# Fitting a minibinder to an SsgA family regulator

The surface this binder covers is a patch of beta strands bordered by loops, with aromatic, aliphatic and charged side chains close together. It belongs to an SsgA family sporulation and cell division regulator from Actinospica. Nothing here rests on binding measurements: every structure and outcome is a prediction.

Target sequence, possibly one domain of the protein: MSTMTECLTAHLIIDQEAGVDFTITASYDVTDPYAVRLDFPVLGPDGHLLNWVFGRALLDEGLSGPAGEGDVHVWPCGPDLVMLELCSETGSALMALPARQVRAFLFLSYAEVPPGYEGDYIEIDRLLHDLTDRA

Starting binder, 92 residues: MVSEREIERKRRLLIRMAKVVKYFLNAGRLEDAFSSYIDAILEVRRFQRENGTDEFDDILEELEEIKEQFPPALRRRYGGIDIDELIEALEQ

Co-folded model of the target and the binder:
């Protein structure tokens, strides 16, 4: 099984007058079927690319109306954009993502693991892992 | 009865929407700014109607102050539609 990945063309809002375009990598792995991962083209404090992992359902809910708790917030902005805010202890990042790209990413993730079936994929992967270790 | 937690959650959302409006206005992305502006008004009015409250009237006043920053064509489209009528239409 391979990790499914897609590029999202993000527009980062730095302040009221400054923004920058950049590409993030969105990933979906069937061994963590409830989650999506966003990788940013910036090194984190551990020397790996800065990343965020959060609920696939939260991302999907945010396409239709405000969604989020804690440090991840998603909401639509008109028909063409979805807004994403990521909060951390050191600050926050606010960005616009093309709604079309987010929908395409979710659609591809649902082709891997349909919504509502995530639990089945966790149990099967655990069983296969247990059988392999004993061989 | 609406909780303080729900009010605070909504307030944070409205602040985020206002930041988006101001950014898109300054960037010249006027339709995106207008979308966020209308969405913010609708979020306040929906919240007030659902909870029987006048919470966030201060935010509506701030949004009214920036109405003039939209081009006349966008403002005529908005101003030619009563906000209450727009809300009713969108909630169908």
């Amino acid at each position: 099984m391979s990790t499914m990945t897609e590029c999202l063309t993000a527009h980062l809002i730095i302040d009221q007058e400054a923004g920058v375009d950049f590409t993030i990598t969105a990933s979906y792995d069937v061994t963590d079927p409830y989650a999506v991962r966003l990788d940013f083209p910036v090194l984190g404090p551990d020397g790996h690319l800065l990343n965020w992992v959060f609920g696939r359902a939260l991302l999907d809910e945010g396409l239709s109306g405000p969604a989020g708790e804690g440090d991840v917030h998603v909401w639509p902005c008109g028909p063409d954009l979805v807004m994403l805010e990521l909060c951390s202890e050191t600050g926050s990042a606010l960005m616009a993502l093309p709604a079309r790209q987010v929908r395409a990413f979710l659609f591809l993730s649902y082709a891997e693991v349909p919504p509502g079936y995530e639990g089945d994929y966790i149990e099967i992967d655990r069983l296969l892992h247990d059988l392999t270790d004993r061989a | 009865m609406v909780s303080e937690r729900e009010i605070e959650r909504k307030r944070r959302l409205l602040i985020r929407m206002a930041k988006v409006v101001k950014y898109f206005l300054n960037a010249g992305r006027l339709e995106d700014a207008f979308s966020s502006y209308i969405d913010a008004i609708l979020e306040v009015r929906r919240f007030q109607r659902e909870n029987g409250t006048d919470e966030f009237d201060d935010i509506l006043e701030e949004l009214e102050e920036i109405k003039e920053q939209f081009p006349p064509a966008l403002r005529r489209r908005y101003g030619g539609i009563d906000i209450d009528e727009l809300i009713e239409a969108l909630e169908q």

The binder's first helix lies across the patch, with its second helix alongside. Each variant is made from the working design, the best so far, and compared with it.

## The strands around target Trp75

What does p.Arg16Tyr/p.Arg29Ser do to the starting binder?

Result: A large predicted loss, with no reliable pose. Binder Arg16 originally lies against target Trp75, hydrogen bonds to His73 and forms a salt bridge with Glu85, while binder Arg29 only grazes target His11 and Leu81. Both positive charges go at once, so neither replacement can take the blame alone.

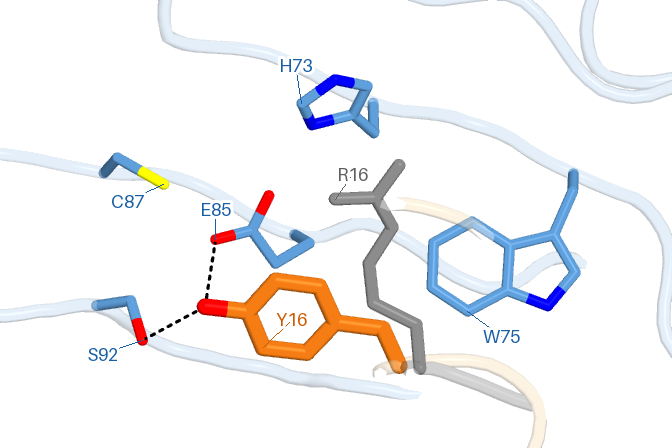
The p.Arg16Tyr site near target His73, Trp75 and Glu85, with the old side chain gray, the new one orange and target residues blue. Throughout, dashed lines are the polar contacts of just the one model drawn; the description keeps to bonds found in a majority of the models.

How does p.Leu13Arg/p.Arg16Asn/p.Lys22Val fare?

Result: It is predicted to be severely damaging, and its placement is uncertain. Binder Leu13 rested on target Pro66 and Trp75, and binder Lys22 on target Gln16. Putting charge on those rings may be costly, as may giving position 16 a short, neutral side chain.

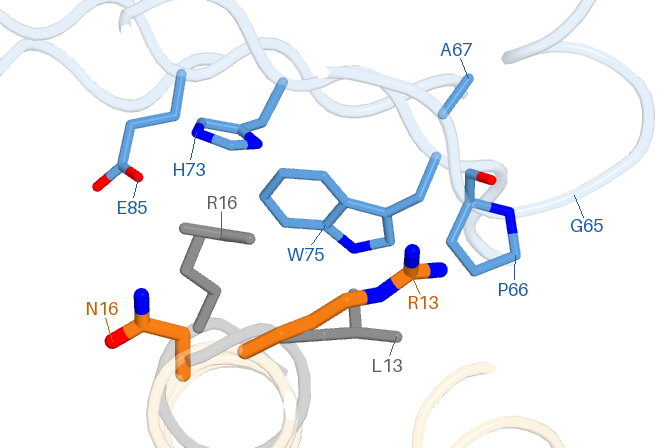
p.Leu13Arg and p.Arg16Asn, overlaid on the earlier pose beside target Pro66, Trp75 and Glu85.

## The two flanks of the patch

What happens with p.Asp32Glu/p.Asp39Asn, on the second helix?

Result: The variant scores far below the working design. Both aspartates made only glancing contact. Binder Glu32 now meets target Cys77 and binder Asn39 hydrogen bonds to the backbone of target Pro76, while binder Leu13 leaves target Pro66. These shifts do not readily explain so large a drop.

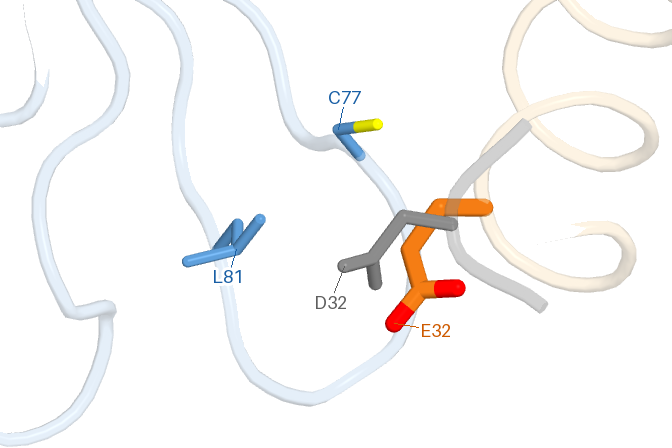
p.Asp32Glu beside target Cys77 and Leu81.

What about p.Tyr23Phe/p.Ser36Leu/p.Glu43Arg?

Result: This is expected to hurt badly, and no dependable pose emerges. Binder Tyr23 hydrogen bonded to target His11 and nestled against Ile13, Gln16, Ala18 and Gly19. Phenylalanine keeps the ring but lacks the hydroxyl. Binder Ser36 and Glu43 only skimmed the target, though their replacements could also matter.

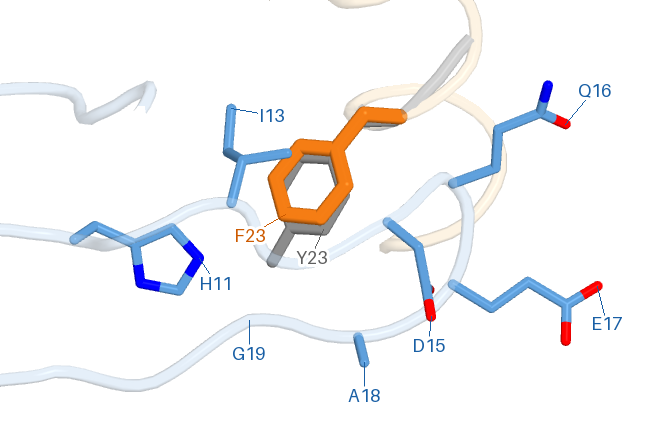
p.Tyr23Phe, superimposed on the earlier pose near target His11, Ile13 and Gln16.

Where does p.Phe24Lys/p.Arg29Leu/p.Glu43Lys land?

Result: It comes out far behind in the prediction, without a credible pose. Binder Phe24 covered target Leu81, and a charged lysine is plausibly a poor partner for that greasy side chain. The other two positions had only marginal contacts.

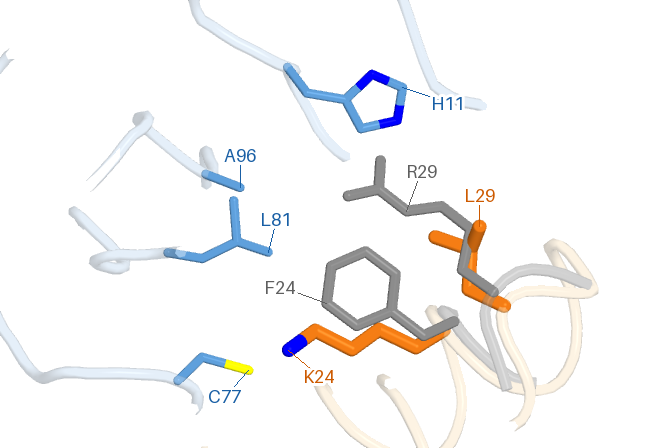
p.Phe24Lys and p.Arg29Leu, placed on the earlier pose by target His11, Cys77 and Leu81.

## The edge from target His11 to Gly19

What is the effect of p.Tyr23Phe/p.Glu43Asp?

Result: Another large predicted loss, again with uncertain placement. Binder position 43 stays acidic this time, so suspicion falls on the missing hydroxyl at 23 and its bond to target His11, although that replacement is never tested alone.

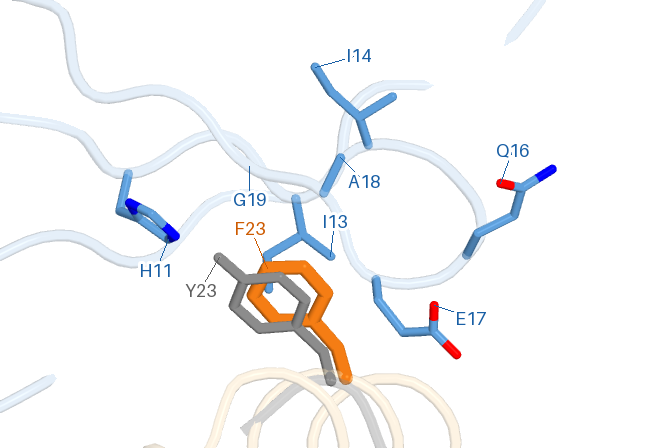
p.Tyr23Phe among target His11, Ile13, Gln16 and Ala18.

And p.Arg9Ala/p.Tyr23His?

Result: The pair is predicted to be advantageous and is carried forward. Binder His23 keeps the hydrogen bond to target His11, still touches Ile13 and Ala18, and adds a bond to the Asp15 backbone. A smaller ring with two polar nitrogens may suit this edge, though p.Arg9Ala, with no steady contact before or after, could contribute. Meanwhile, binder Arg16 lets go of target His73.

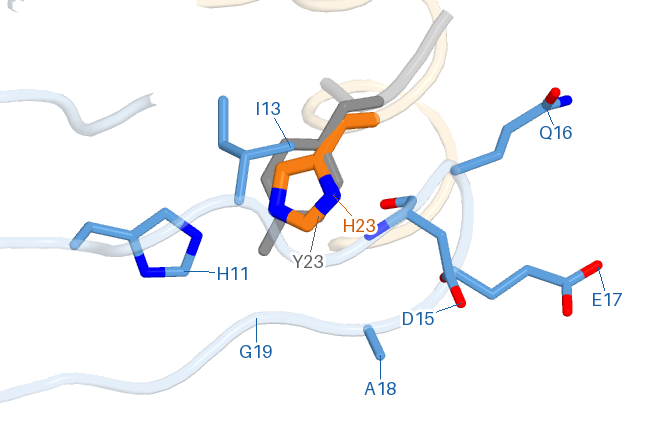
p.Tyr23His with target His11, Ile13, Asp15 and Ala18.

How does p.Lys22Ala/p.Glu43Phe compare?

Result: It is predicted to be tolerated, scoring about level, and is not kept. Binder Ala22 touches target Gln16 as lysine did, and binder Phe43 settles on target Pro66, which glutamate only brushed. The added packing brings no evident net benefit.

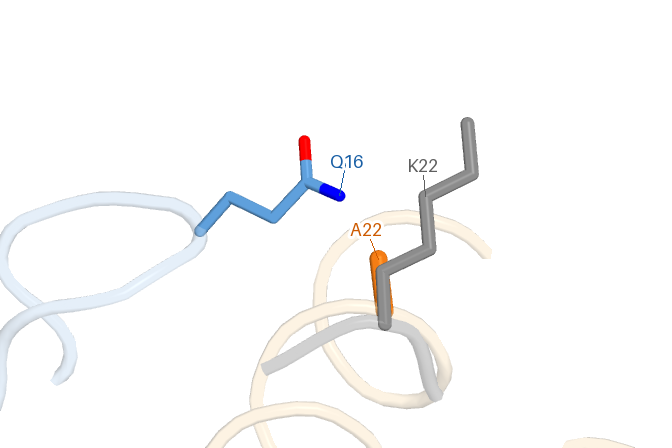
p.Lys22Ala next to target Gln16.

What follows from p.Asn26Ser/p.Tyr37Met?

Result: The variant scores far below the working design and has no trustworthy pose. Binder Asn26 hydrogen bonded to the backbone of target Gln16 and leaned on Gln16 and Glu17; serine may be too short for this. Binder Tyr37 had no steady target contact, but replacing it could disturb the binder's own fold.

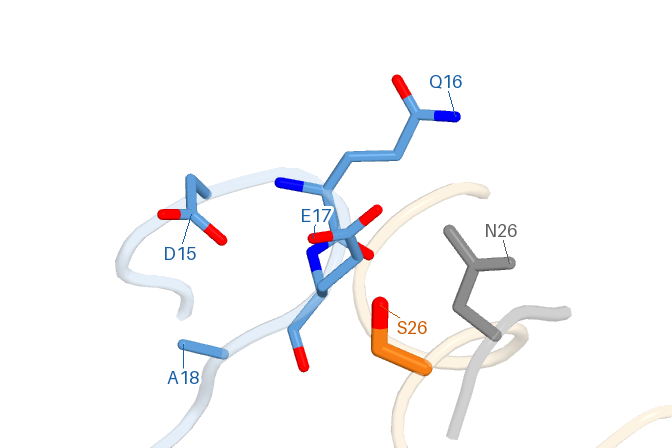
p.Asn26Ser, overlaid on the earlier pose along the target loop from Asp15 to Ala18.

## Target Glu85 and the stretch from Trp75 to Pro79

What does p.Arg12Lys/p.Asp39Glu/p.Glu43Pro change?

Result: It comes out behind in the prediction. In the working design, binder Arg12 bonds to target His73 and pairs with Glu85, whereas Lys12 holds neither. Binder Glu39 trades aspartate's hydrogen bond to the target Gly78 backbone for contact with Pro76. Binder Pro43 makes no steady contact and may strain its helix.

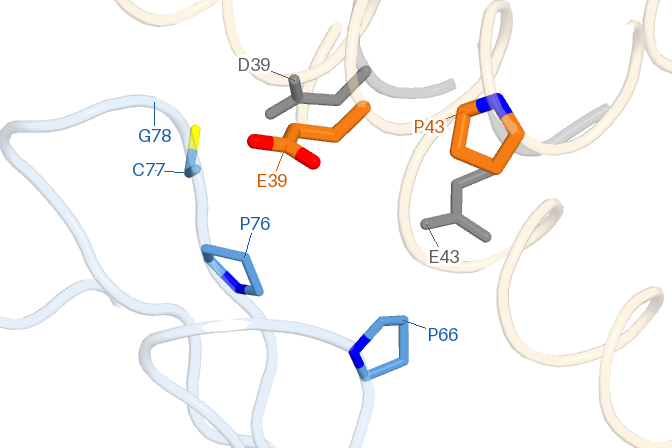
p.Asp39Glu and p.Glu43Pro near target Pro66, Pro76 and Gly78.

How does p.Arg16Tyr/p.Lys22Arg/p.Ser36Gln perform?

Result: A predicted gain, making this the working design. Binder Tyr16 gives up the salt bridge but stays on target Trp75, reaches Leu94 and hydrogen bonds to Glu85 and Ser92. Binder Arg22 remains against target Gln16. Binder Gln36, longer than serine, bonds to target Trp75 and the Pro76 backbone while lying on Cys77. The credit cannot be divided, but tyrosine at 16, also present in the first variant, is evidently acceptable in this company.

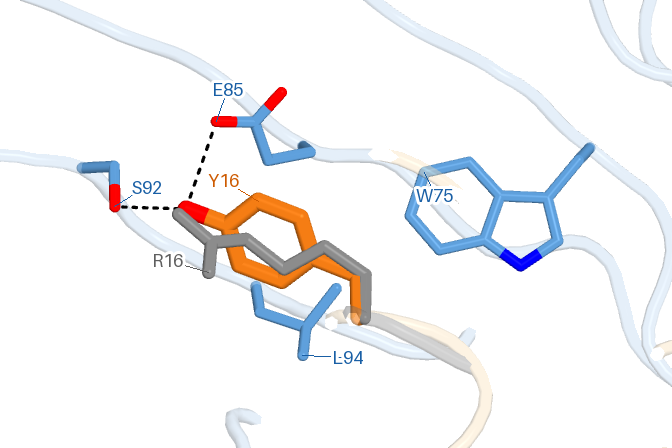
p.Arg16Tyr with target Trp75, Glu85, Ser92 and Leu94.

What becomes of p.Lys19Gln/p.Ser35Leu?

Result: It is expected to hurt greatly, leaving the pose unresolved. Binder Lys19 had no steady partner, and binder Ser35 just skimmed target Cys77, Gly78 and Pro79. Leucine might crowd that turn, but the old contacts say little.

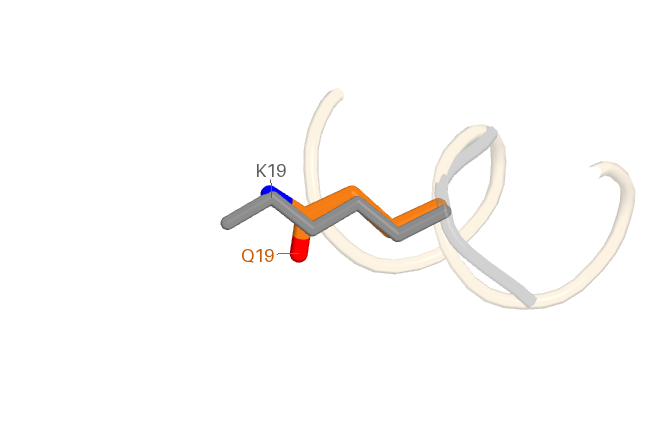
p.Lys19Gln, superimposed on the earlier pose, with no target residue near enough to draw.

What does the prediction make of p.Arg22Ile/p.Glu43Gln?

Result: The variant falls far behind. Binder Ile22 and Gln43 keep their predecessors' contacts with target Gln16 and Pro66. Elsewhere, binder Arg12, Tyr16 and Gln36 lose hydrogen bonds to target His73, Glu85 and the Pro76 backbone, respectively, hinting at an indirect effect on how the binder sits.

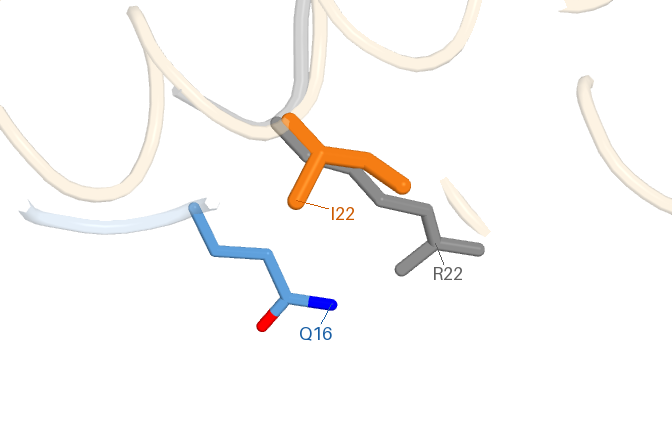
p.Arg22Ile beside target Gln16.

Where does p.Tyr16Lys/p.Gly79Ala leave the design?

Result: It scores above the working design and replaces it. Binder Lys16 gives up tyrosine's hydrogen bonds and its contact with target Leu94, but lies along Trp75 and restores the salt bridge to Glu85. A long aliphatic stem with a positive tip seems well matched to that pair, even as binder Arg12 loses its bond to target His73. Position 79, in the binder's fourth helix, has no steady contact either way, though alanine may stabilize the helix.

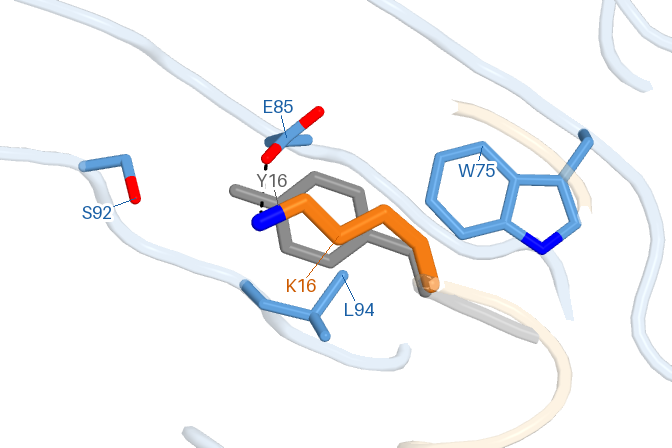
p.Tyr16Lys with target Trp75, Glu85, Ser92 and Leu94.

## The hydrophobic floor at target Leu81 and Met83

How does p.Val20Ile/p.Arg22Ser/p.Glu43Ala turn out?

Result: It is predicted to be damaging. Binder Ile20 adds target Trp75 and Leu94 to valine's partners, Ile13 and Met83. Binder Ser22 still touches target Gln16, while binder Ala43 loses target Pro66. More contact at 20 may mean crowding, or the other replacements may outweigh it.

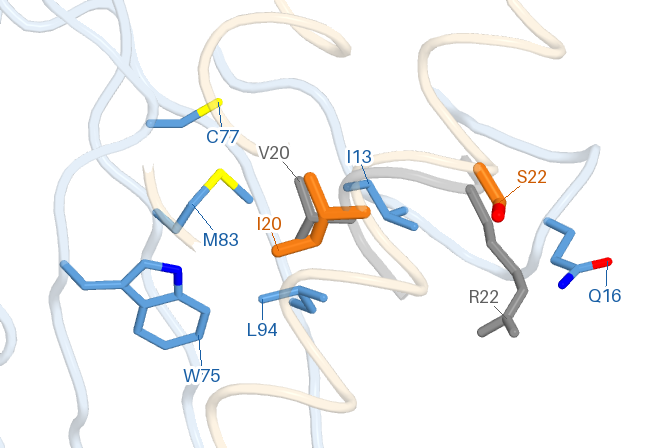
p.Val20Ile and p.Arg22Ser near target Ile13, Gln16, Trp75, Met83 and Leu94.

What comes of p.Val20Thr/p.Phe24Tyr?

Result: A predicted loss. Binder Thr20 keeps target Ile13 and Met83, and binder Tyr24 keeps target Leu81 while exchanging Cys77 for His11. Each brings a hydroxyl to a largely nonpolar surface without gaining a hydrogen bond, a likely cost. Binder Asn26 also loses its bond to the target Gln16 backbone.

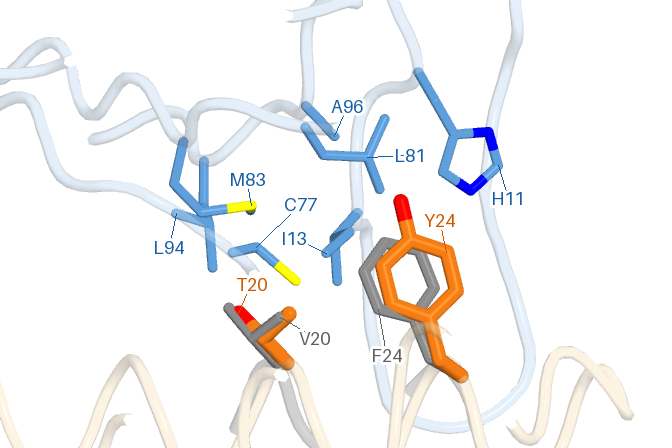
p.Val20Thr and p.Phe24Tyr among target His11, Ile13, Leu81 and Met83.

## The whole interface

The best design carries p.Arg9Ala/p.Arg16Lys/p.Lys22Arg/p.Tyr23His/p.Ser36Gln/p.Gly79Ala. It scores far above the start, and its predicted interface is confident.

Final sequence: MVSEREIEAKRRLLIKMAKVVRHFLNAGRLEDAFSQYIDAILEVRRFQRENGTDEFDDILEELEEIKEQFPPALRRRYAGIDIDELIEALEQ

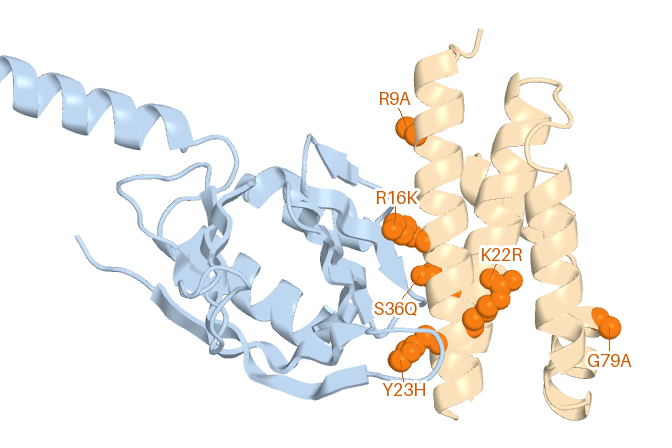
The final complex, with the target pale blue, the binder pale orange and side chains that differ from the start as orange spheres.

Because the replacements came in groups, the preferences are inferred. The predictions favor a nonpolar center, with binder Leu13 and Met17 on target Trp75, binder Val20 on target Ile13 and Met83, and binder Phe24 on target Cys77 and Leu81. Binder position 16 does well with a side chain that spans target Trp75 and bonds to Glu85, with lysine in the best design.

At the edges, they favor polar groups that reach the target's backbone: binder His23 to Asp15 (and to the His11 residue nearby), Asn26 to Gln16, Gln36 to Pro76 and Asp39 to Gly78. Binder Arg22 and Glu43 rest on target Gln16 and Pro66, although alanine and phenylalanine there are tolerated together.

The predictions argue against charge at binder positions 13 and 24, hydroxyls at 20 and 24, a ring unable to hydrogen bond at 23, a shorter side chain at 26 and bulk at 35.